# Mutating a minibinder against a halobacterial output domain

The target is a halobacterial output domain-containing protein from Natronosalvus, possibly just one domain of it. Its binding site combines a β-strand, neighboring loops and a helical stretch bearing acidic side chains.

Target sequence: MSHRSPTDRLVRAGGTADRPIYYDDRRGTYHTWYDGGTYEPVTTAVLMGVSTALEADLETLEPLATAIDPEALDDLFTRSVRSRSRARARTNALVVSFEYAECGIRIHESGEIVIDPR

Starting 69-residue binder: LELFLRKDGSGTLSYVDSNGKEHRFPLPPGKKISAVRWRLSEDKLLVQVIRRSPDGKSYSVDTYEIPLN

This is the structural model for those sequences.
Amino acid sequence: MSHRSPTDRLVRAGGTADRPIYYDDRRGTYHTWYDGGTYEPVTTAVLMGVSTALEADLETLEPLATAIDPEALDDLFTRSVRSRSRARARTNALVVSFEYAECGIRIHESGEIVIDPR
Amino acid sequence: LELFLRKDGSGTLSYVDSNGKEHRFPLPPGKKISAVRWRLSEDKLLVQVIRRSPDGKSYSVDTYEIPLN
Repeated sequence: MSHRSPTDRLVRAGGTADRPIYYDDRRGTYHTWYDGGTYEPVTTAVLMGVSTALEADLETLEPLATAIDPEALDDLFTRSVRSRSRARARTNALVVSFEYAECGIRIHESGEIVIDPR
Repeated sequence: LELFLRKDGSGTLSYVDSNGKEHRFPLPPGKKISAVRWRLSEDKLLVQVIRRSPDGKSYSVDTYEIPLN
């Protein structure tokens, strides 16, 4: 028996315990999170999310560098996380977006990464 | 504020105001963007785009005042 309520938005779609990937069936988008407090680059989270969204092995995906400068992307979000550690936390509204592997990618300064395979 | 990026360092800044109106502003190709700072001031969006050279030793800062009305 299936109960769907207006508040049931995300279901686990993959990922690891450290980087779970969720699916929002109302939007058709995949969601994962980047935490700049680790040494892992945001590009790794994007690659894992796209791999899950497309059900494709990582080695079959085009290199991220064909779509965007990965170092620039890491710089944008590494700096934002450091700024956020100051005494006053603010809701940042910056979203960085680009297209990769026929997916629309949106990365929020909150750490949320949205992958839209359409 | 949203920054859509292209591989050549160009992009588009997009801001949706409180009335739901979308304002789009192109950014030229160039050095990779390393930071974006922004705030609202009355009728303007104030944006500072910081770009870093490939060797990491120099920065440039472009400042935009973008009218919203």

All structures and effects on binding described here are computed, and none has been tested experimentally. Each mutant is built on and compared with the running best, initially the starting binder. Mutations always refer to the binder.

## p.Lys7Tyr, p.Ile50Tyr and p.Arg52Tyr

Problem: What do tyrosines do at loop position 7 and fifth-strand positions 50 and 52?

Solution: They bring a large predicted loss and are dropped. Originally, Lys7 hydrogen-bonds to the backbone of target Ala65 and rests against Thr66, Arg52 forms salt bridges with target Glu71 and Asp75, and Ile50 has no stable contact. The mutant cannot be placed reliably. Lost positive charge or added bulk could be responsible.

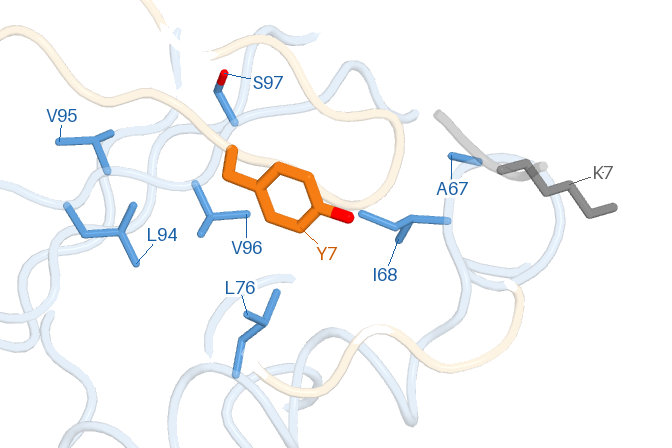
p.Lys7Tyr, overlaid on the earlier pose near target Ala67 and Ile68, with the old side chain gray, the new one orange and target residues blue. The close-ups each come from a single predicted structure, whose polar contacts are dashed; the text counts only contacts that most of the models share.

## p.Leu5Phe and p.Ala35Val

Problem: How do larger hydrophobic residues fare in the first and fourth strands?

Solution: This mutant is predicted to bind far worse and is discarded. Leu5 nestles against target Ile68 and Val96 while its backbone pairs with Ser97; Ala35 only grazes target Leu76 and Arg79. No dependable pose remains. A rigid ring may fit Leu5's space poorly, though valine could also contribute.

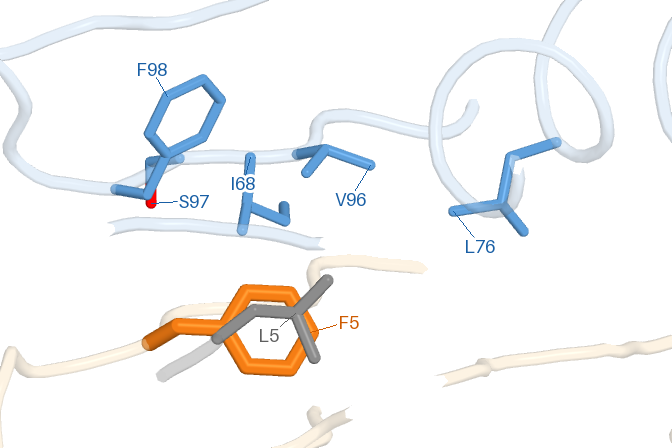
p.Leu5Phe near target Ile68, Val96 and Phe98.

## p.Lys32Asn and p.Arg37Ala

Problem: What follows from removing two positive charges in the fourth strand?

Solution: Predicted binding is essentially unchanged, so the running best stays. Lys32 bridges to target Glu71 and Asp75 and touches Ala72; Asn32 instead contacts and hydrogen-bonds to target Asp69. Ala37 makes no stable contact but removes a positive charge near target Arg79. The new bond and reduced repulsion may offset the lost salt bridges.

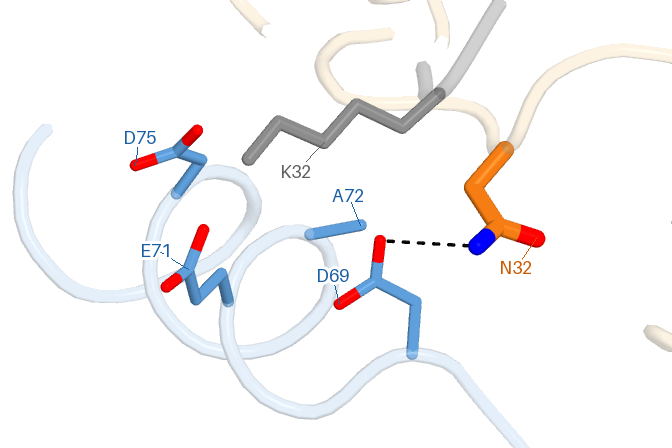
p.Lys32Asn with target Asp69, Glu71, Ala72 and Asp75.

## p.Glu2His, p.Phe4Ile and p.Trp38Ile

Problem: What happens when a first-strand acid and two aromatic residues are replaced?

Solution: The result is a predicted loss, and the mutations are dropped. His2 retains Glu2's contact with target Val95 and hydrogen bond to Ser97, but not its salt bridge with Arg106. Phe4 covers target Ser97, Phe98 and Glu99, whereas Ile4 just brushes Ser97. Position 38 trades target Ala93 for Leu94. The pose shifts, and binder Arg52 loses target Asp75. Thinner coverage of the target strand is a plausible cause.

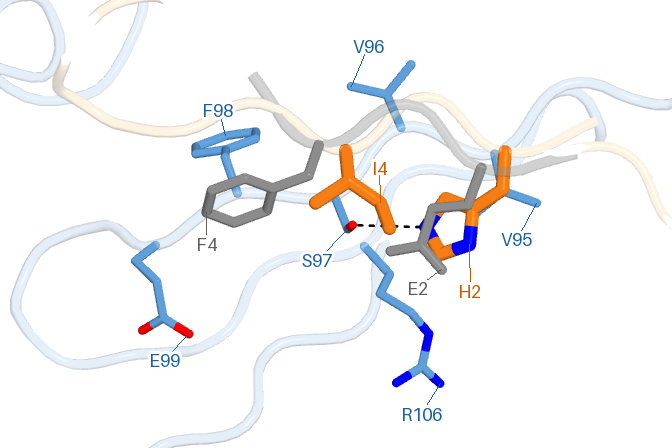
p.Glu2His and p.Phe4Ile along target Val95 to Glu99, with Arg106.

## p.Leu1Phe and p.Ser34Ile

Problem: What does extra bulk do at the N-terminus and in the fourth strand?

Solution: Binding is predicted to be worse, and neither mutation is kept. Leu1 lies against target Leu94 and makes backbone hydrogen bonds with Ala93 and Val95. Ser34 skims target Asp75 and Leu76. The mutant's pose is uncertain, so crowding at either position is only a guess.

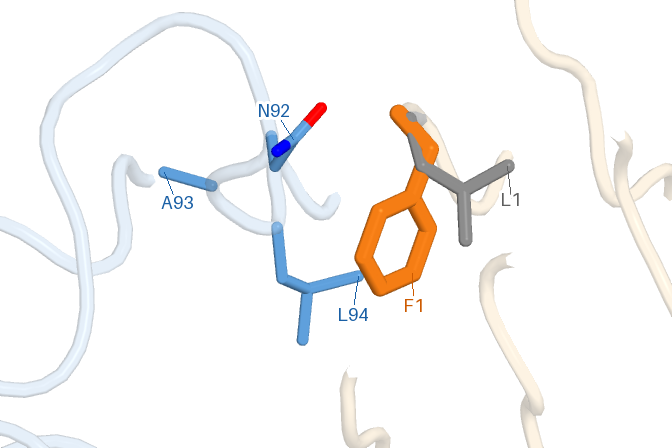
p.Leu1Phe beside target Asn92, Ala93 and Leu94.

## p.Leu3Phe, p.Lys7Tyr and p.Ala35Leu

Problem: How do aromatics in and just after the first strand combine with a fourth-strand leucine?

Solution: A large predicted loss rules this combination out. Leu3 pairs its backbone with target Val95 and Ser97, Lys7 bonds to target Ala65, and Ala35 lies lightly against target Leu76. No reliable complex emerges. All three side chains grow, perhaps holding the paired strands apart.

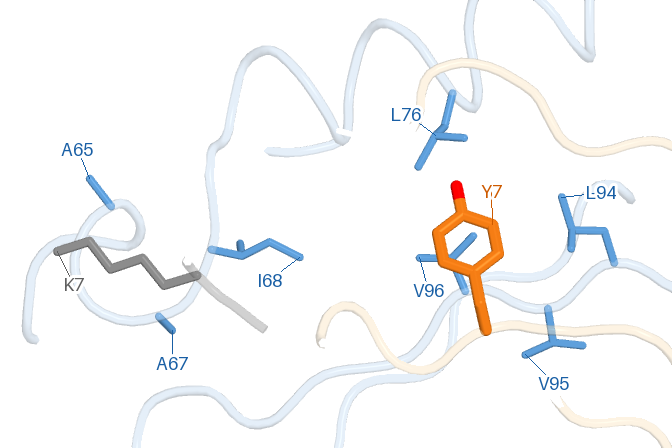
p.Lys7Tyr, overlaid on the earlier pose near target Ala65, Ala67 and Ile68.

## p.Leu5Val and p.Arg6Trp

Problem: What comes of shrinking one first-strand residue and enlarging its neighbor?

Solution: The pair is predicted to bind far worse and is set aside. Valine may be too short for Leu5's contacts with target Ile68 and Val96, while tryptophan adds bulk where Arg6 hardly meets target Ala67. Without a trustworthy pose, neither explanation can be checked.

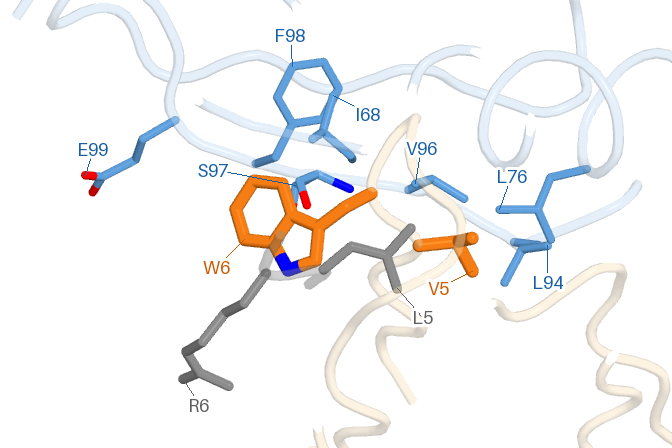
p.Leu5Val and p.Arg6Trp, overlaid on the earlier pose near target Ile68, Val96 and Phe98.

## p.Leu1Tyr and p.Leu3Lys

Problem: How do tyrosine and lysine compare with two first-strand leucines?

Solution: They give a large predicted loss and are dropped. The leucines pair with the backbone of target Ala93, Val95 and Ser97, and the mutant has no clear pose. Both replacements can make the same backbone bonds, so the trouble presumably lies in side-chain fit or the binder's own fold.

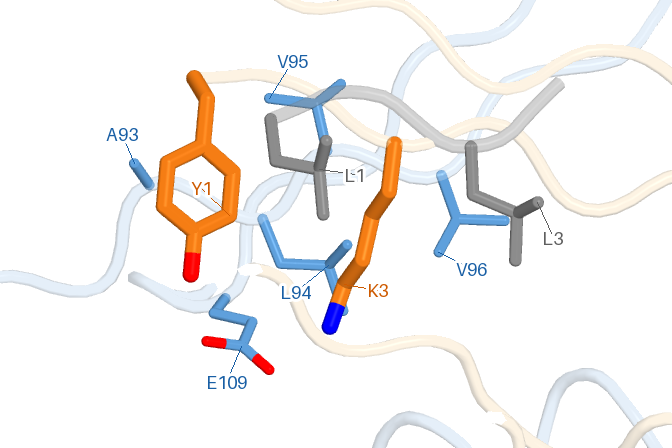
p.Leu1Tyr and p.Leu3Lys, overlaid on the earlier pose near target Ala93 to Val96.

## p.Leu5Asn and p.Ser34Glu

Problem: What do an amide in the first strand and an acid in the fourth do?

Solution: Predicted binding is far worse, so the running best stands. The mutant finds no convincing pose. Asparagine puts a polar group where Leu5 meets hydrophobic target Ile68 and Val96, and glutamate puts negative charge near target Asp75. Either could be costly.

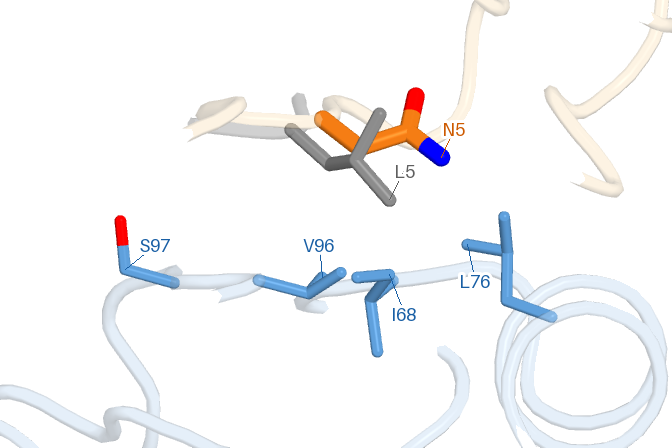
p.Leu5Asn, overlaid on the earlier pose near target Ile68, Leu76 and Val96.

## p.Glu2Leu and p.Lys7Glu

Problem: What follows from neutralizing first-strand position 2 and reversing the charge at loop position 7?

Solution: A large loss is predicted, and both mutations are discarded. Leucine cannot reproduce Glu2's side-chain bonding to target Ser97 and Arg106, and glutamate cannot donate a side-chain hydrogen bond to the backbone of target Ala65 as lysine can. These are likely costs, though the pose is unresolved.

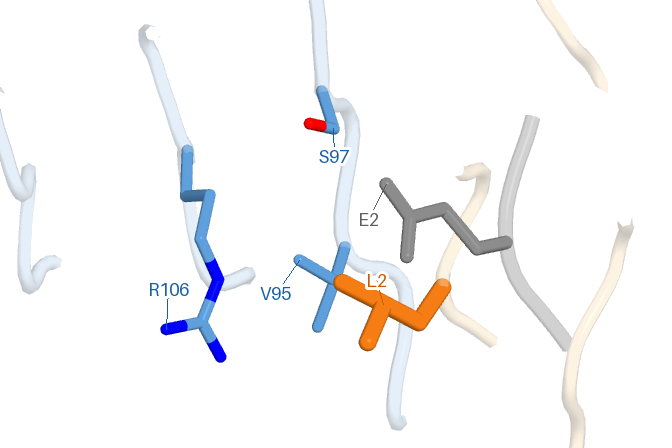
p.Glu2Leu with target Val95, Ser97 and Arg106.

## p.Leu1Ala, p.Leu3Arg and p.Ser34Gly

Problem: How does a first-strand arginine fare alongside two smaller residues?

Solution: This mutant is predicted to bind far worse and is not kept. Its placement is uncertain. Alanine offers target Leu94 less surface than Leu1 does, arginine brings charge into the segment paired with target Val95 and Ser97, and glycine may loosen the binder's strand near target Asp75.

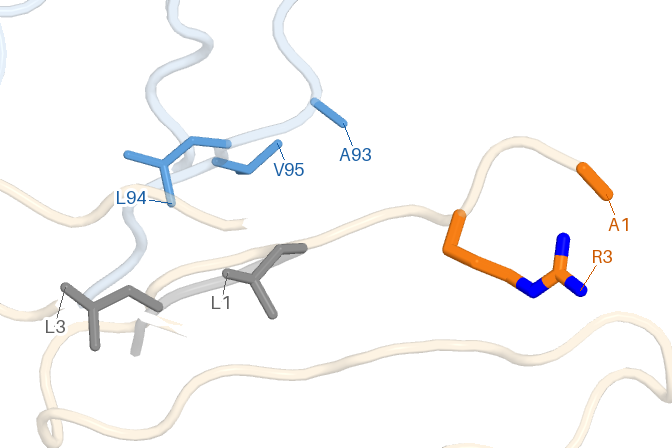
p.Leu1Ala and p.Leu3Arg, overlaid on the earlier pose near target Ala93, Leu94 and Val95.

## p.Arg6His, p.Ile33Pro and p.Arg52Gly

Problem: What happens when two arginines go and proline enters the fourth strand?

Solution: A predicted loss leaves the running best in place. His6 gives up a faint contact with target Ala67, while Pro33, like Ile33, grazes target Ala72 and Leu76. Gly52 loses the salt bridges to target Glu71 and Asp75, and binder Leu5 slips off target Ile68. Proline and glycine may also destabilize their strands.

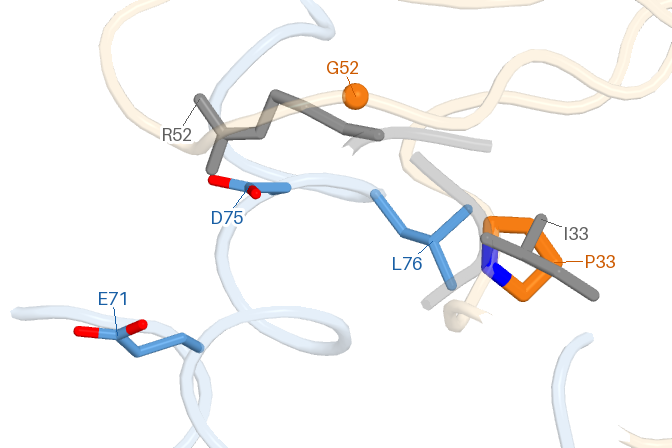
p.Ile33Pro and p.Arg52Gly near target Glu71, Asp75 and Leu76.

## p.Leu3Glu, p.Ser34Tyr and p.Arg37Tyr

Problem: How does a first-strand glutamate combine with two fourth-strand tyrosines?

Solution: The predicted loss is large, and all three are dropped. No reliable pose forms. Removing Arg37's charge near target Arg79 should ease repulsion, so suspicion falls on the added rings or on charging position 3, whose backbone pairs with target Val95 and Ser97.

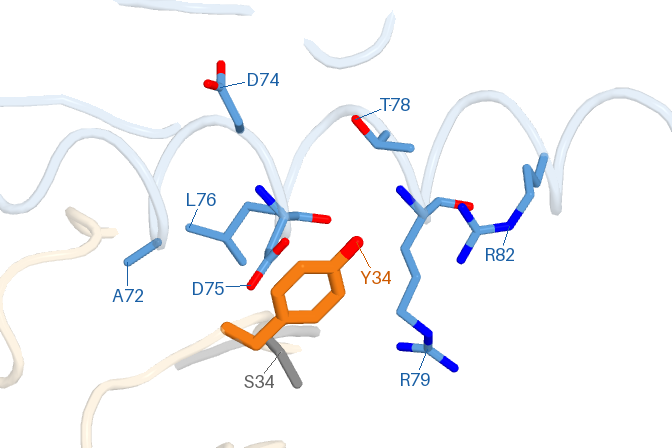
p.Ser34Tyr, overlaid on the earlier pose near target Asp75, Leu76 and Arg79.

## p.Ser18Glu, p.His23Tyr and p.Ala35Glu

Problem: What do mutations in a loop, the third strand and the fourth strand do together?

Solution: They yield a predicted gain and become the running best. Positions 18 and 23 have no stable target contact before or after. Ala35 grazes target Leu76 and Arg79, Glu35 only Leu76, and binder Arg52 loses its salt bridge to target Asp75. These contacts do not explain the gain, though negative charge may suit the surroundings of Arg79.

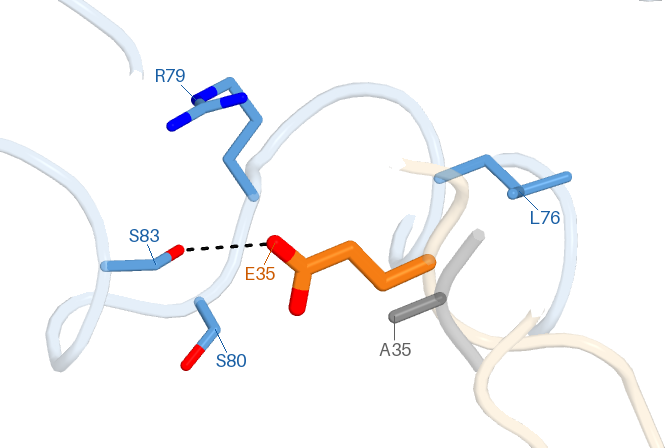
p.Ala35Glu near target Leu76, Arg79, Ser80 and Ser83.

## p.Thr12Ile and p.Trp38Ser

Problem: What comes of a second-strand isoleucine and a fourth-strand serine?

Solution: The mutant is predicted to bind better, and both mutations carry forward. Position 12 has no stable target contact either way. In the preceding design, Trp38 touches and hydrogen-bonds to target Asn92 and Ala93; Ser38 keeps just a hydrogen bond to Asn92. Binder Glu35 now meets target Arg79, and binder Leu45 meets Asn92. A small polar residue may permit closer seating, although Ile12 could help by favoring the strand.

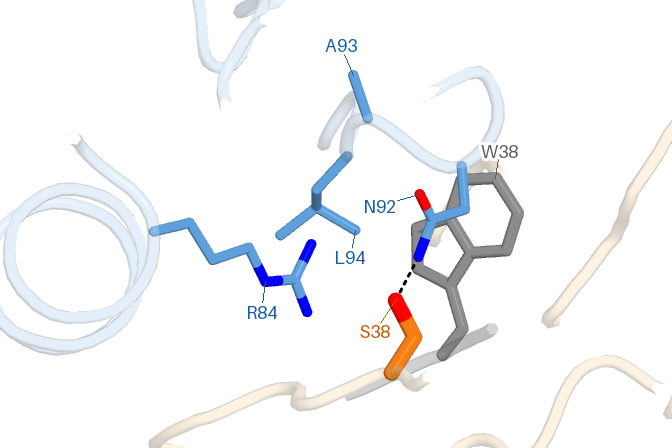
p.Trp38Ser with target Arg84, Asn92, Ala93 and Leu94.

## p.Lys32Arg

Problem: Does it matter which basic residue occupies fourth-strand position 32?

Solution: Arginine gives a predicted gain and joins the running best. By now Lys32 contacts target Asp69 and forms a salt bridge with it. Arg32 preserves both and also lies against target Glu71 and Ala72, while binder Lys7 gains target Ile68 and binder Ser34 gains Asp75. The broad guanidinium group probably covers this acidic patch more fully.

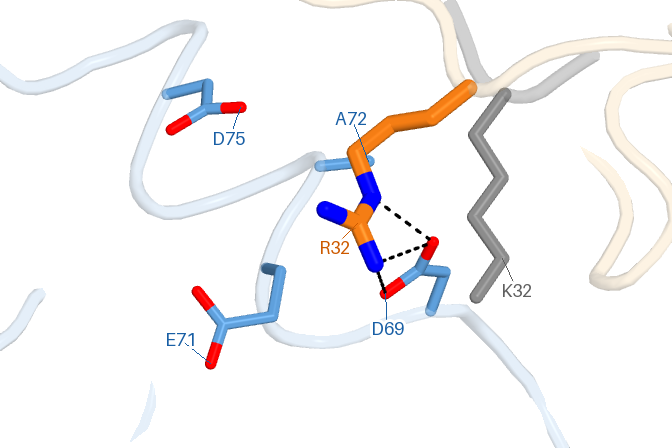
p.Lys32Arg with target Asp69, Glu71, Ala72 and Asp75.

## p.Arg32Met, p.Ile33Val and p.Leu40Gly

Problem: How do methionine, valine and glycine fare along the fourth strand?

Solution: Binding is predicted to be far worse, and none is kept. Met32 touches target Asp69 but loses the salt bridge, along with Glu71 and Ala72. Val33 still skims target Ala72 and Leu76, and Gly40 swaps faint contacts with target Thr91 and Asn92 for Ala87. Binder Phe4 loses target Glu99, Ser34 loses Asp75, and Lys7 moves from Ile68 to Ala67. Methionine cannot bond to Asp69 as lysine, arginine and asparagine do, which may explain part of the loss.

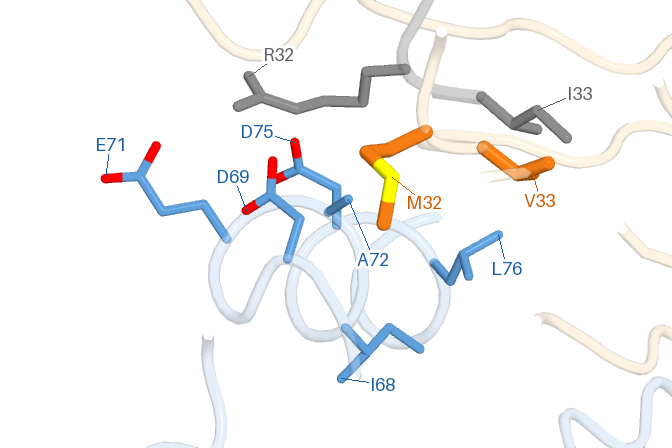
p.Arg32Met and p.Ile33Val near target Asp69, Glu71, Ala72 and Leu76.

## p.Phe4Tyr

Problem: What does a hydroxyl add to the ring at first-strand position 4?

Solution: It makes no appreciable difference to predicted binding, so phenylalanine stays. Both rings cover target Ser97, Phe98 and Glu99, suggesting that the flat aromatic surface does the work.

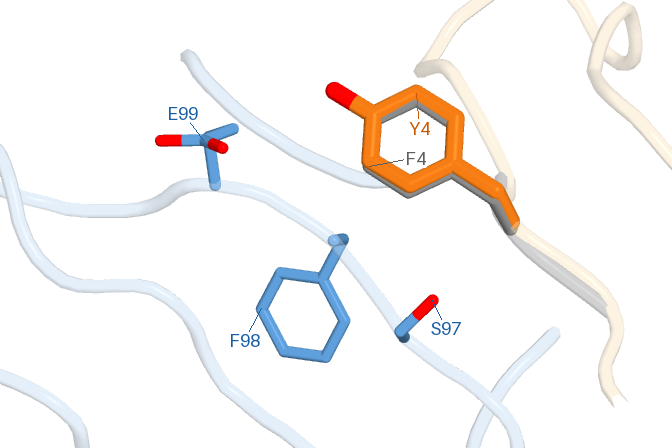
p.Phe4Tyr against target Ser97, Phe98 and Glu99.

## p.Ser34Tyr

Problem: What does tyrosine do on its own at fourth-strand position 34?

Solution: It produces a predicted loss, so serine stays. Ser34 touches target Asp75, and Tyr34 reaches Arg79 too. Binder Ile33 gains target Leu76, and binder Glu35 forms a salt bridge with Arg79. However, binder Glu2 loses its packing on target Val95, and binder Lys7 loses Ile68. The ring may improve helix contact at the expense of the first strand's fit.

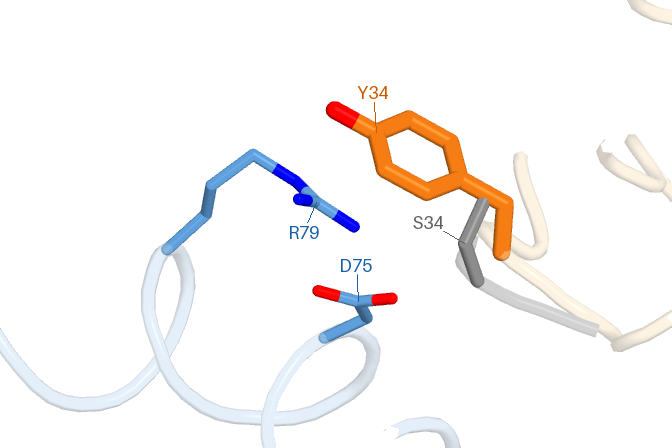
p.Ser34Tyr with target Asp75 and Arg79.

## The final design

The best design overall carries p.Thr12Ile, p.Ser18Glu, p.His23Tyr, p.Lys32Arg, p.Ala35Glu and p.Trp38Ser. It is predicted to bind far better than the starting binder, and its interface is modeled with confidence.

Final sequence: LELFLRKDGSGILSYVDENGKEYRFPLPPGKRISEVRSRLSEDKLLVQVIRRSPDGKSYSVDTYEIPLN

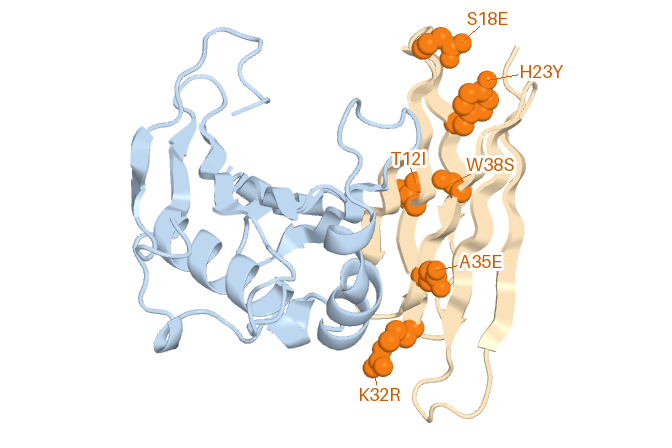
The final complex, with the target pale blue, the binder pale orange and side chains that differ from the start as orange spheres.

## What this target wants from a binder

The predictions favor an edge strand whose backbone, at binder positions 1, 3 and 5, pairs with target Ala93, Val95 and Ser97. Leucine suits all three: every mutant replacing one shows a predicted loss, though always alongside other mutations. Between them, Glu2 supplies an acid for target Arg106, and position 4 takes phenylalanine or tyrosine over target Ser97 to Glu99. Binder Lys7 closes this stretch by bonding to target Ala65 and resting on Ile68.

At the helix, the models prefer arginine at binder position 32 for target Asp69 and Glu71, and a small serine at 34 beside Asp75. Binder Val36 provides hydrophobic contact with target Leu94, while Ser38 and Leu45 meet Asn92. Glutamate at 35 and serine at 38 belong to predicted gains, but neither is tested alone.

The predictions argue against changing the size or polarity of the first-strand leucines, removing the charges at binder positions 2 and 7, placing a nonpolar residue at 32, or adding bulk at 34. They give extra helix contacts no automatic reward when the first strand loses its fit.